# Mutations in a minibinder modelled against a Thermoflexibacter ruber acyl carrier protein

The starting design was an 87-residue helical minibinder set against the acyl carrier protein of Thermoflexibacter ruber. All structures and effects described here are predictions from a structural model, plausible but untested by experiment.

Target sequence: MEQILKEFQKVLTQNFFVKPDAVGYTKSFYEDLKLSESEFVAMIAHTENAFHIQIADNEIPKIRRVRDIVKYINQSQMQ

Starting binder sequence: MKRRTRSRKVRKILAPITKLAFKYPKGGELFSKAADIVLAAASGEASKYSLSEKKEVLKELQSFRDEHPGDSEMLSIIIDAVKEAIK

Here is the predicted structure of the unmutated complex.
Amino acid sequence: MEQILKEFQKVLTQNFFVKPDAVGYTKSFYEDLKLSESEFVAMIAHTENAFHIQIADNEIPKIRRVRDIVKYINQSQMQ
Amino acid sequence: MKRRTRSRKVRKILAPITKLAFKYPKGGELFSKAADIVLAAASGEASKYSLSEKKEVLKELQSFRDEHPGDSEMLSIIIDAVKEAIK
Repeated sequence: MEQILKEFQKVLTQNFFVKPDAVGYTKSFYEDLKLSESEFVAMIAHTENAFHIQIADNEIPKIRRVRDIVKYINQSQMQ
Repeated sequence: MKRRTRSRKVRKILAPITKLAFKYPKGGELFSKAADIVLAAASGEASKYSLSEKKEVLKELQSFRDEHPGDSEMLSIIIDAVKEAIK
């Protein structure tokens, strides 16, 4: 979990104007990180590329906070 | 969020847009508008942007690609997506 969070923080800081120390486990993408809809969709794509996973379209509405994407990554990699 | 705005096709277009906006902040307004045009087309709101607005963005993207040959592949993805939004 902690290693996945650190790698996800890199994805955000390398592709968005988001400070590394602002990307906390409980932060929401829209309300706290202030991502636009297009940035959120791009964030999903960057995550898929970085972790070599696919996030199903129907799972995306469930991803609101950093912890939600980290849990999804962890579950997908434990296959 | 509308289902088509989060589709895999749209994700593959928006990822290079944000990467280029990060790499070239001077182009950020252009890339932001390109992303909005693509998203509007995907959400069924293509009429939000006029044909002349879309063609202006396309022309600016093509000029940007000419000035940045090292990013031609990523810019071509975006250019093709804006062309599709015009059709």

The binder's second helix supplied most of the interface, running from the target's acidic Glu48 and Asp57, across Val41, Ala42 and Ala45, to a loop bearing Phe16 and Phe17. The first and third binder helices flanked it, both reaching target Glu37.

## Asparagine in place of Ser43

Binder Ser43, in the third helix, had no persistent contact with the target. With asparagine swapped in, the variant was predicted to bind much like the starting design. Asn43 also stayed clear of the target, and the mutation was not kept.

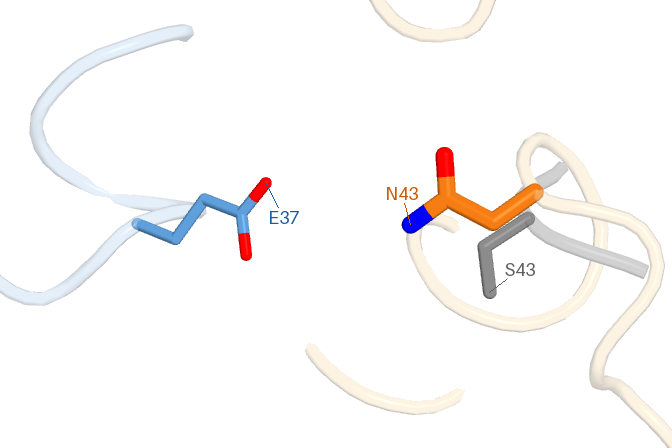
Asparagine (orange) in place of binder Ser43 (gray), with target Glu37 (blue). In every panel, a dashed line is a polar contact in that particular model; the text follows the consensus of the predictions, so the two can differ.

## Tyrosine in place of Phe22 and histidine in place of Leu39

Binder Phe22, in the second helix, lay against target Gln14, Asn15, Phe16 and Phe17, while Leu39, in the third, rested on target Glu37 and Ser38. For this pair, predicted binding was lower, and both were discarded. The complex could not be modelled reliably. Added polarity may have disturbed packing at either site.

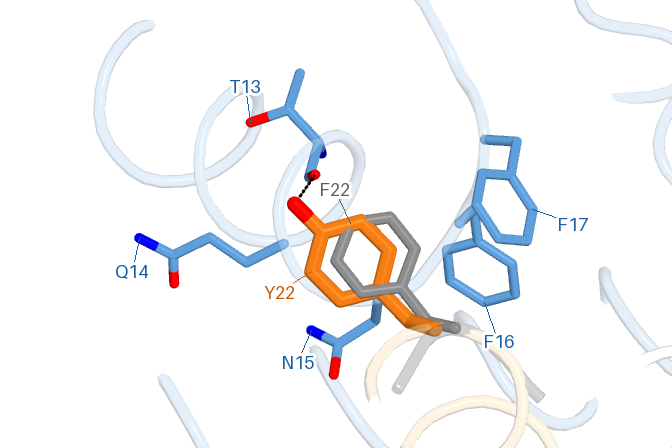
Tyrosine in place of binder Phe22, with target Thr13 through Phe17.

## Tyrosine in place of Arg6 and asparagine in place of Lys12

In the first helix, binder Arg6 hydrogen-bonded to the backbone of target Asp57 and lay against Ile60 and Pro61; Lys12, in the second, had no lasting contact. Introducing both mutations increased predicted affinity, giving a new best design so far.

Tyr6 covered target Val41 and hydrogen-bonded to Glu37, which binder Thr5 released, while Asn12 grazed target Ala45. Tyrosine's ring and hydroxyl plausibly suited a nonpolar patch beside an acid, although neither mutation was tested alone.

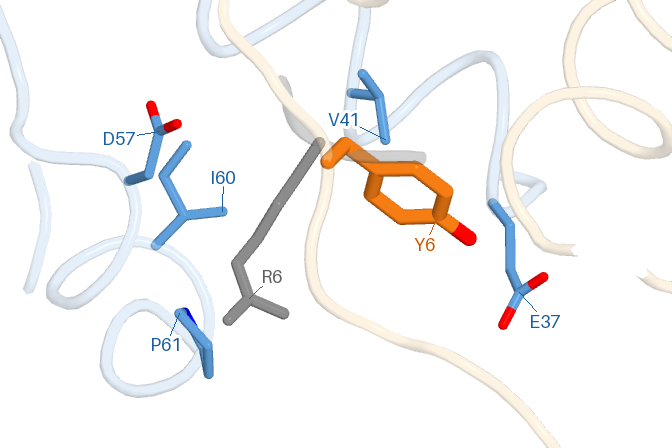
Tyrosine in place of binder Arg6, with target Glu37, Val41, Asp57, Ile60 and Pro61.

## Valine in place of Tyr6 and proline in place of Arg8

Binder Tyr6 spanned target Glu37 and Val41, and Arg8, in the second helix, formed a salt bridge with target Glu48 and leaned on Gln54. The doubly mutated binder came out weaker in the model and was dropped. Its placement was uncertain. Valine lacks tyrosine's reach and proline can disrupt helices, so either could have been responsible.

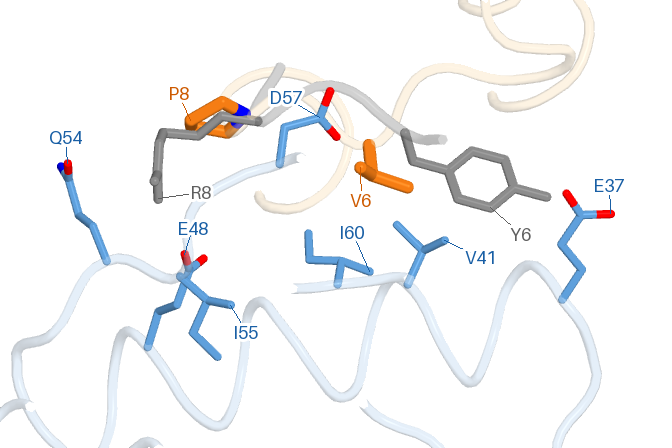
Valine and proline in place of binder Tyr6 and Arg8, with target residues including Glu37, Val41, Glu48 and Gln54.

## Valine in place of Phe22

Binder Phe22 still contacted target Gln14 through Phe17. For valine here, computed binding was higher, and the mutation was retained.

Val22 kept target Asn15, Phe16 and Phe17 as partners. New hydrogen bonds joined binder Thr18 to the backbone of target Asn15, and binder Asp36 to target Ser38. The smaller nonpolar side chain may have let the proteins settle closer together.

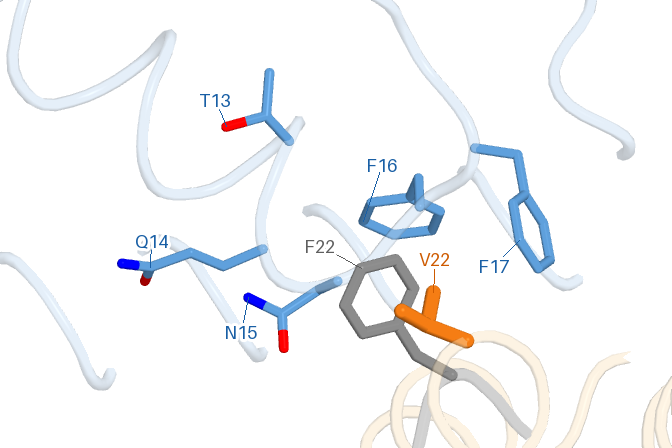
Valine in place of binder Phe22, with target Thr13 through Phe17.

## Lysine in place of both Arg8 and Gly28

Binder Arg8 engaged target Glu48 and Gln54, whereas Gly28, in the third helix, made no regular contact. Introducing both lysines left predicted affinity about unchanged, and neither was kept.

Lys8 hydrogen-bonded to target Gln54 but lacked the salt bridge. Lys28 reached target Phe17, while binder Pro25 lost its contact with that ring. Gains and losses may have cancelled.

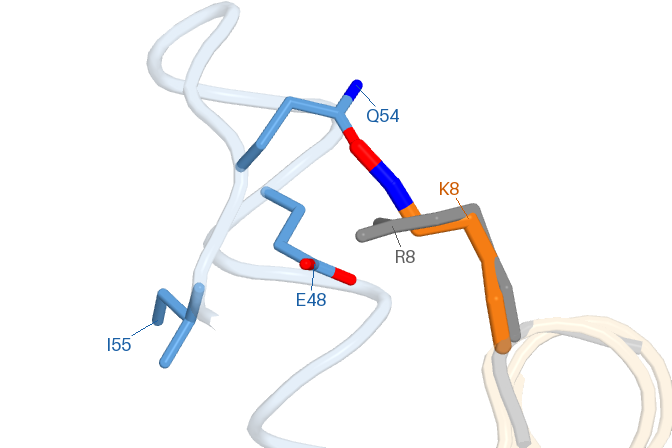
Lysine in place of binder Arg8, with target Glu48, Gln54 and Ile55.

## Asparagine in place of Thr5 and lysine in place of Met74

Binder Thr5, in the first helix, only brushed target Asp57, and Met74, in the fifth, was off the interface. Swapping in both gave a weaker predicted binder, which was set aside. Neither new residue held on to the target, and the contacts did not explain the decline.

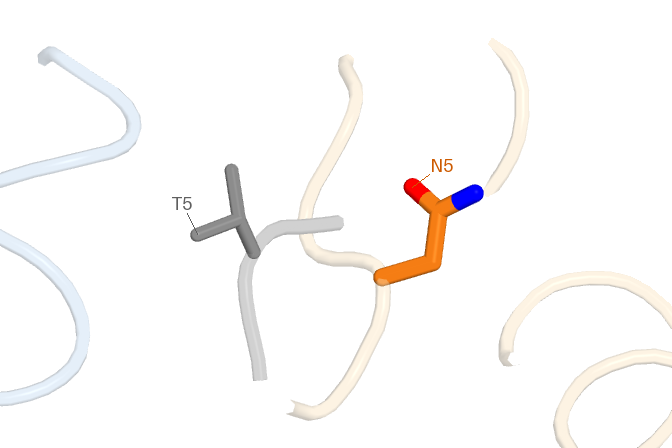
Asparagine in place of binder Thr5, with the earlier binder superimposed on the new pose and no target residue near enough to show.

## Lysine in place of Arg8, alanine in place of Lys19 and serine in place of Gly27

Binder Arg8 contacted target Glu48 and Gln54; Lys19, further along the second helix, grazed target Asn15; and Gly27, in a loop, had no stable partner. For the three mutations together, modelled binding was higher than for the best design so far, and all were carried forward.

Lys8 only skimmed target Glu48, Gln54 and Asp57, Ala19 lightly met target Asn15 and His46, and Ser27 stayed unengaged. The bond from binder Asp36 to target Ser38 disappeared. These contacts gave no clear reason for the gain, but showed that Arg8's salt bridge was dispensable here.

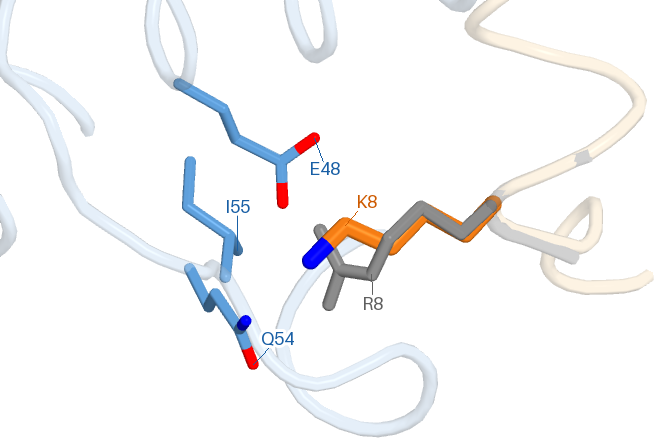
Lysine in place of binder Arg8, with target Glu48, Gln54 and Ile55.

## Threonine in place of Leu14

Binder Leu14, in the second helix, sat against target Ser38, Val41 and Ala42. Introducing threonine sharply decreased predicted affinity, so leucine stayed.

Thr14 touched only target Ala42, hydrogen-bonding to its backbone. Binder Lys8 and Asp36 also gained hydrogen bonds, to target Gln54 and Ser38 respectively. These polar gains apparently could not replace leucine's hydrophobic coverage.

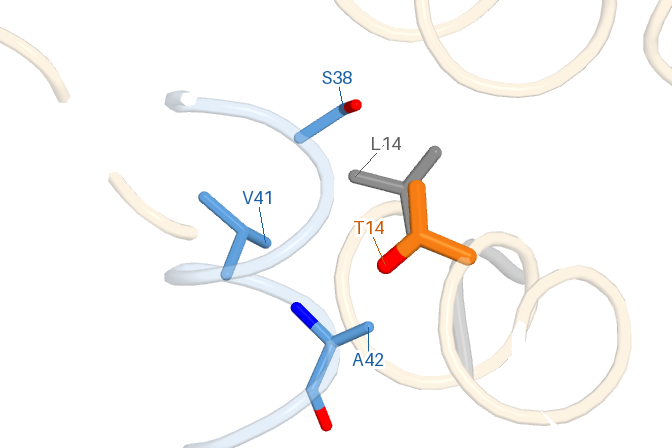
Threonine in place of binder Leu14, with target Ser38, Val41 and Ala42.

## Lysine in place of Gly28

Binder Gly28 still lacked a target partner. With lysine swapped in alone, the binder was predicted to be stronger and became the best design so far.

Lys28 lay on target Phe17, a ring suited to its long aliphatic stem. Binder Val22 reached target Gln14 and binder Asp36 regained target Ser38, although Leu14 lost that serine. Fuller coverage of the target loop probably helped; the earlier, neutral result had involved a second mutation and a different background.

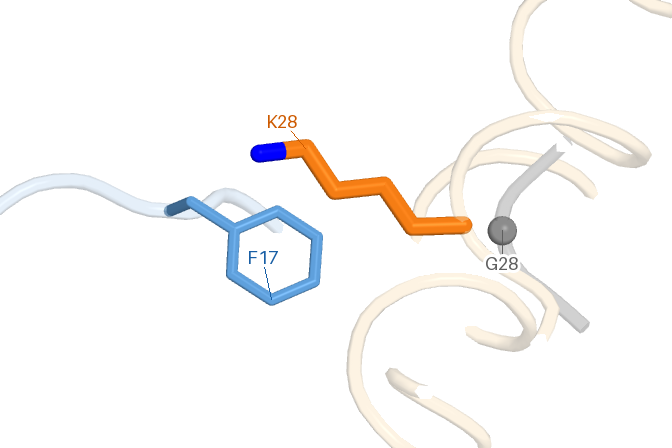
Lysine in place of binder Gly28, with target Phe17.

## Asparagine in place of Met1

Met1, at the binder's amino terminus, had no sustained target contact. For asparagine, predicted binding was higher, and the mutation was adopted. Asn1 was equally detached, but binder Tyr6 gained target Pro61 and binder Leu14 recovered target Ser38. Any effect was presumably indirect.

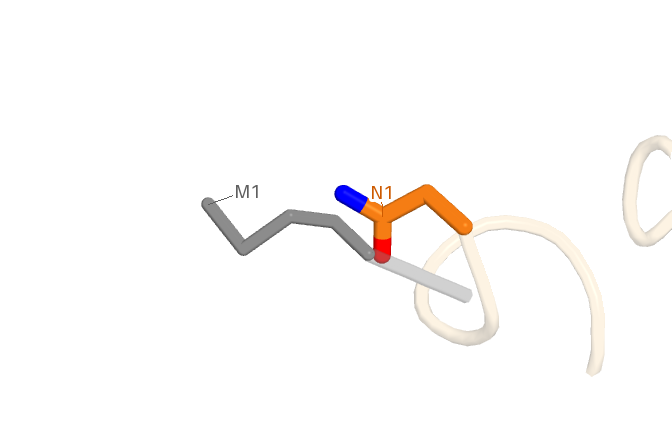
Asparagine in place of binder Met1, with no target residue near enough to show.

## Glutamate in place of Ala15

Binder Ala15, in the second helix, nestled against target His46 and made a backbone hydrogen bond with it. Introducing glutamate decreased computed affinity, and alanine was retained.

Glu15 preserved those contacts, reached target Ala45 and hydrogen-bonded to Asn49, but binder Thr18 lost its bond to target Asn15. The larger, charged side chain may have nudged the helix out of position.

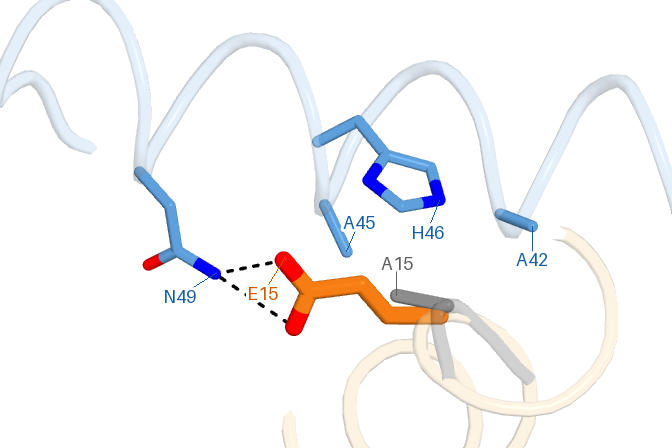
Glutamate in place of binder Ala15, with target Ala42, Ala45, His46 and Asn49.

## Tyrosine in place of Arg11

Binder Arg11, in the second helix, stretched over target Val41, Ile44, Ala45 and Ile60, formed salt bridges with Glu48 and Asp57, and hydrogen-bonded to the Ile55 backbone. Swapping in tyrosine produced a far weaker binder in the model, and it was rejected.

Tyr11 still covered target Val41, Ile44 and Ala45 but made none of the polar interactions. Binder Tyr6 traded target Ile60 and Pro61 for a hydrogen bond to Glu37. Bulk without positive charge seemed insufficient beside these acids.

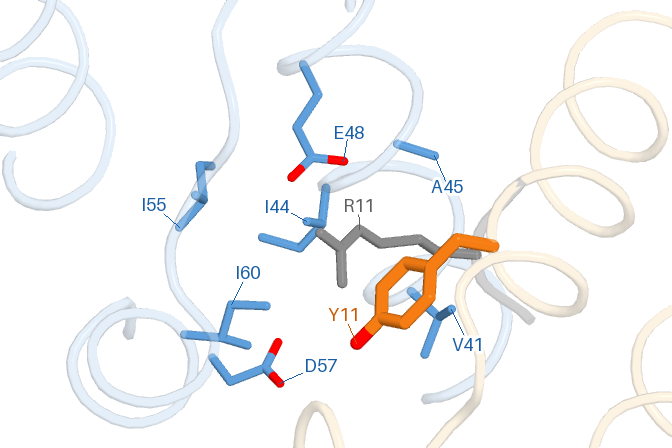
Tyrosine in place of binder Arg11, with target residues including Val41, Ile44, Glu48 and Asp57.

## Serine in place of Lys8

Binder Lys8 made only glancing contact with target Glu48, Gln54 and Asp57. For serine, predicted binding was steady, and lysine remained. Ser8 merely brushed target Asp57, suggesting that charge mattered little at this position.

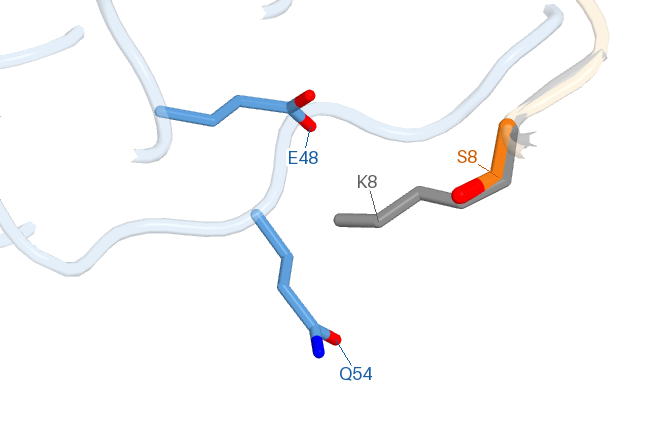
Serine in place of binder Lys8, with target Glu48 and Gln54.

## Alanine in place of Arg11

Binder Arg11 linked the target's nonpolar patch around Val41 to Glu48, Ile55 and Asp57. Introducing alanine greatly decreased predicted affinity, and arginine was kept.

Ala11 scarcely reached target Val41 and Ala45, and binder Tyr6 lost target Pro61. Tyrosine and alanine had both removed the salt bridges and backbone bond, the likeliest shared cause of their large losses.

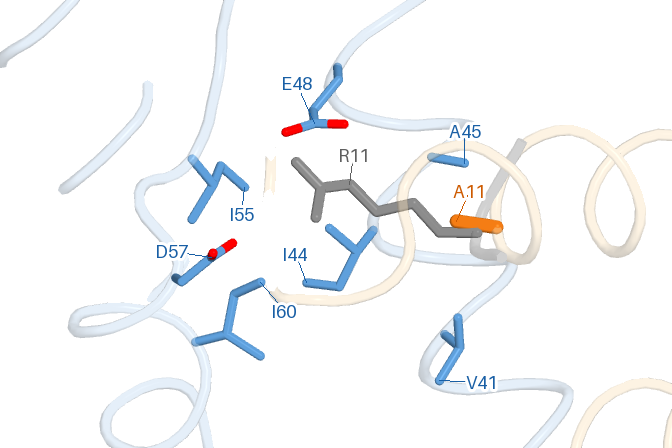
Alanine in place of binder Arg11, with target residues including Val41, Ala45, Glu48 and Asp57.

## Glutamate in place of Ala19

Binder Ala19 lightly touched target Asn15 and His46. With glutamate swapped in, the binder was predicted to be weaker, and the mutation was dropped.

Glu19 pressed against target His46, while binder Thr18 again lost its bond to the target Asn15 backbone. As at position 15, crowding or added negative charge near the histidine may have been responsible.

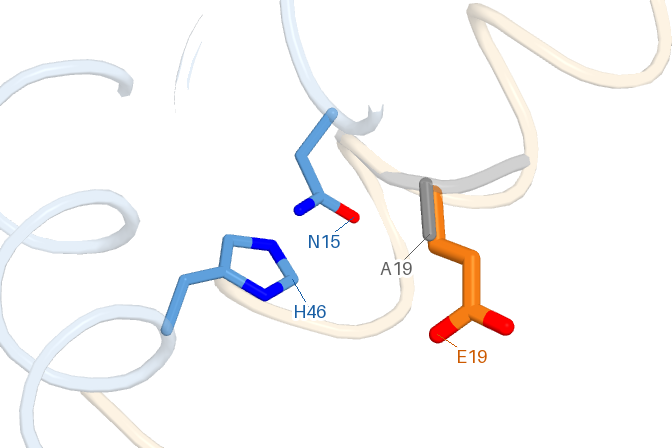
Glutamate in place of binder Ala19, with target Asn15 and His46.

## The final design and what the target favored

The best design overall was the variant that introduced Asn1, and it also carried Tyr6, Lys8, Asn12, Ala19, Val22, Ser27 and Lys28. It was predicted to bind far better than the starting design, with a confidently modelled interface.

Final binder sequence: NKRRTYSKKVRNILAPITALAVKYPKSKELFSKAADIVLAAASGEASKYSLSEKKEVLKELQSFRDEHPGDSEMLSIIIDAVKEAIK

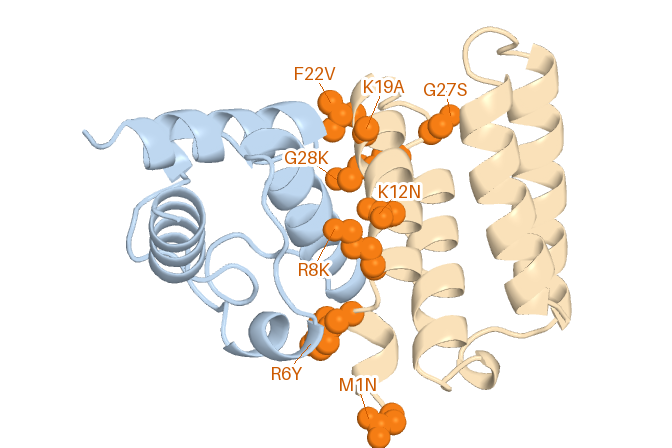
The final complex, with the target pale blue, the binder pale orange and side chains differing from the start as orange spheres.

The predictions favored an interface built on the binder's second helix. Position 11 called for arginine, with its stem across the target's nonpolar patch and its charged tip at Glu48 and Asp57. Position 14 favored hydrophobic leucine over target Val41 and Ala42. Small residues at 15 and 19 suited the surface around target His46, with binder Thr18 hydrogen-bonded to that histidine and the Asn15 backbone. Compact Val22 and long Lys28 suited the target loop bearing Phe17.

On the flanks, binder Tyr6 covered target Val41, Ile60 and Pro61, while binder Lys2, Asp36 and Leu39 engaged the target's Glu37–Ser38 edge, although their individual contributions were not isolated. Position 8 tolerated serine as well as lysine. The predictions argued against removing the charge at 11, putting a short polar residue at 14, or placing glutamate at 15 or 19, even where such mutations created new contacts.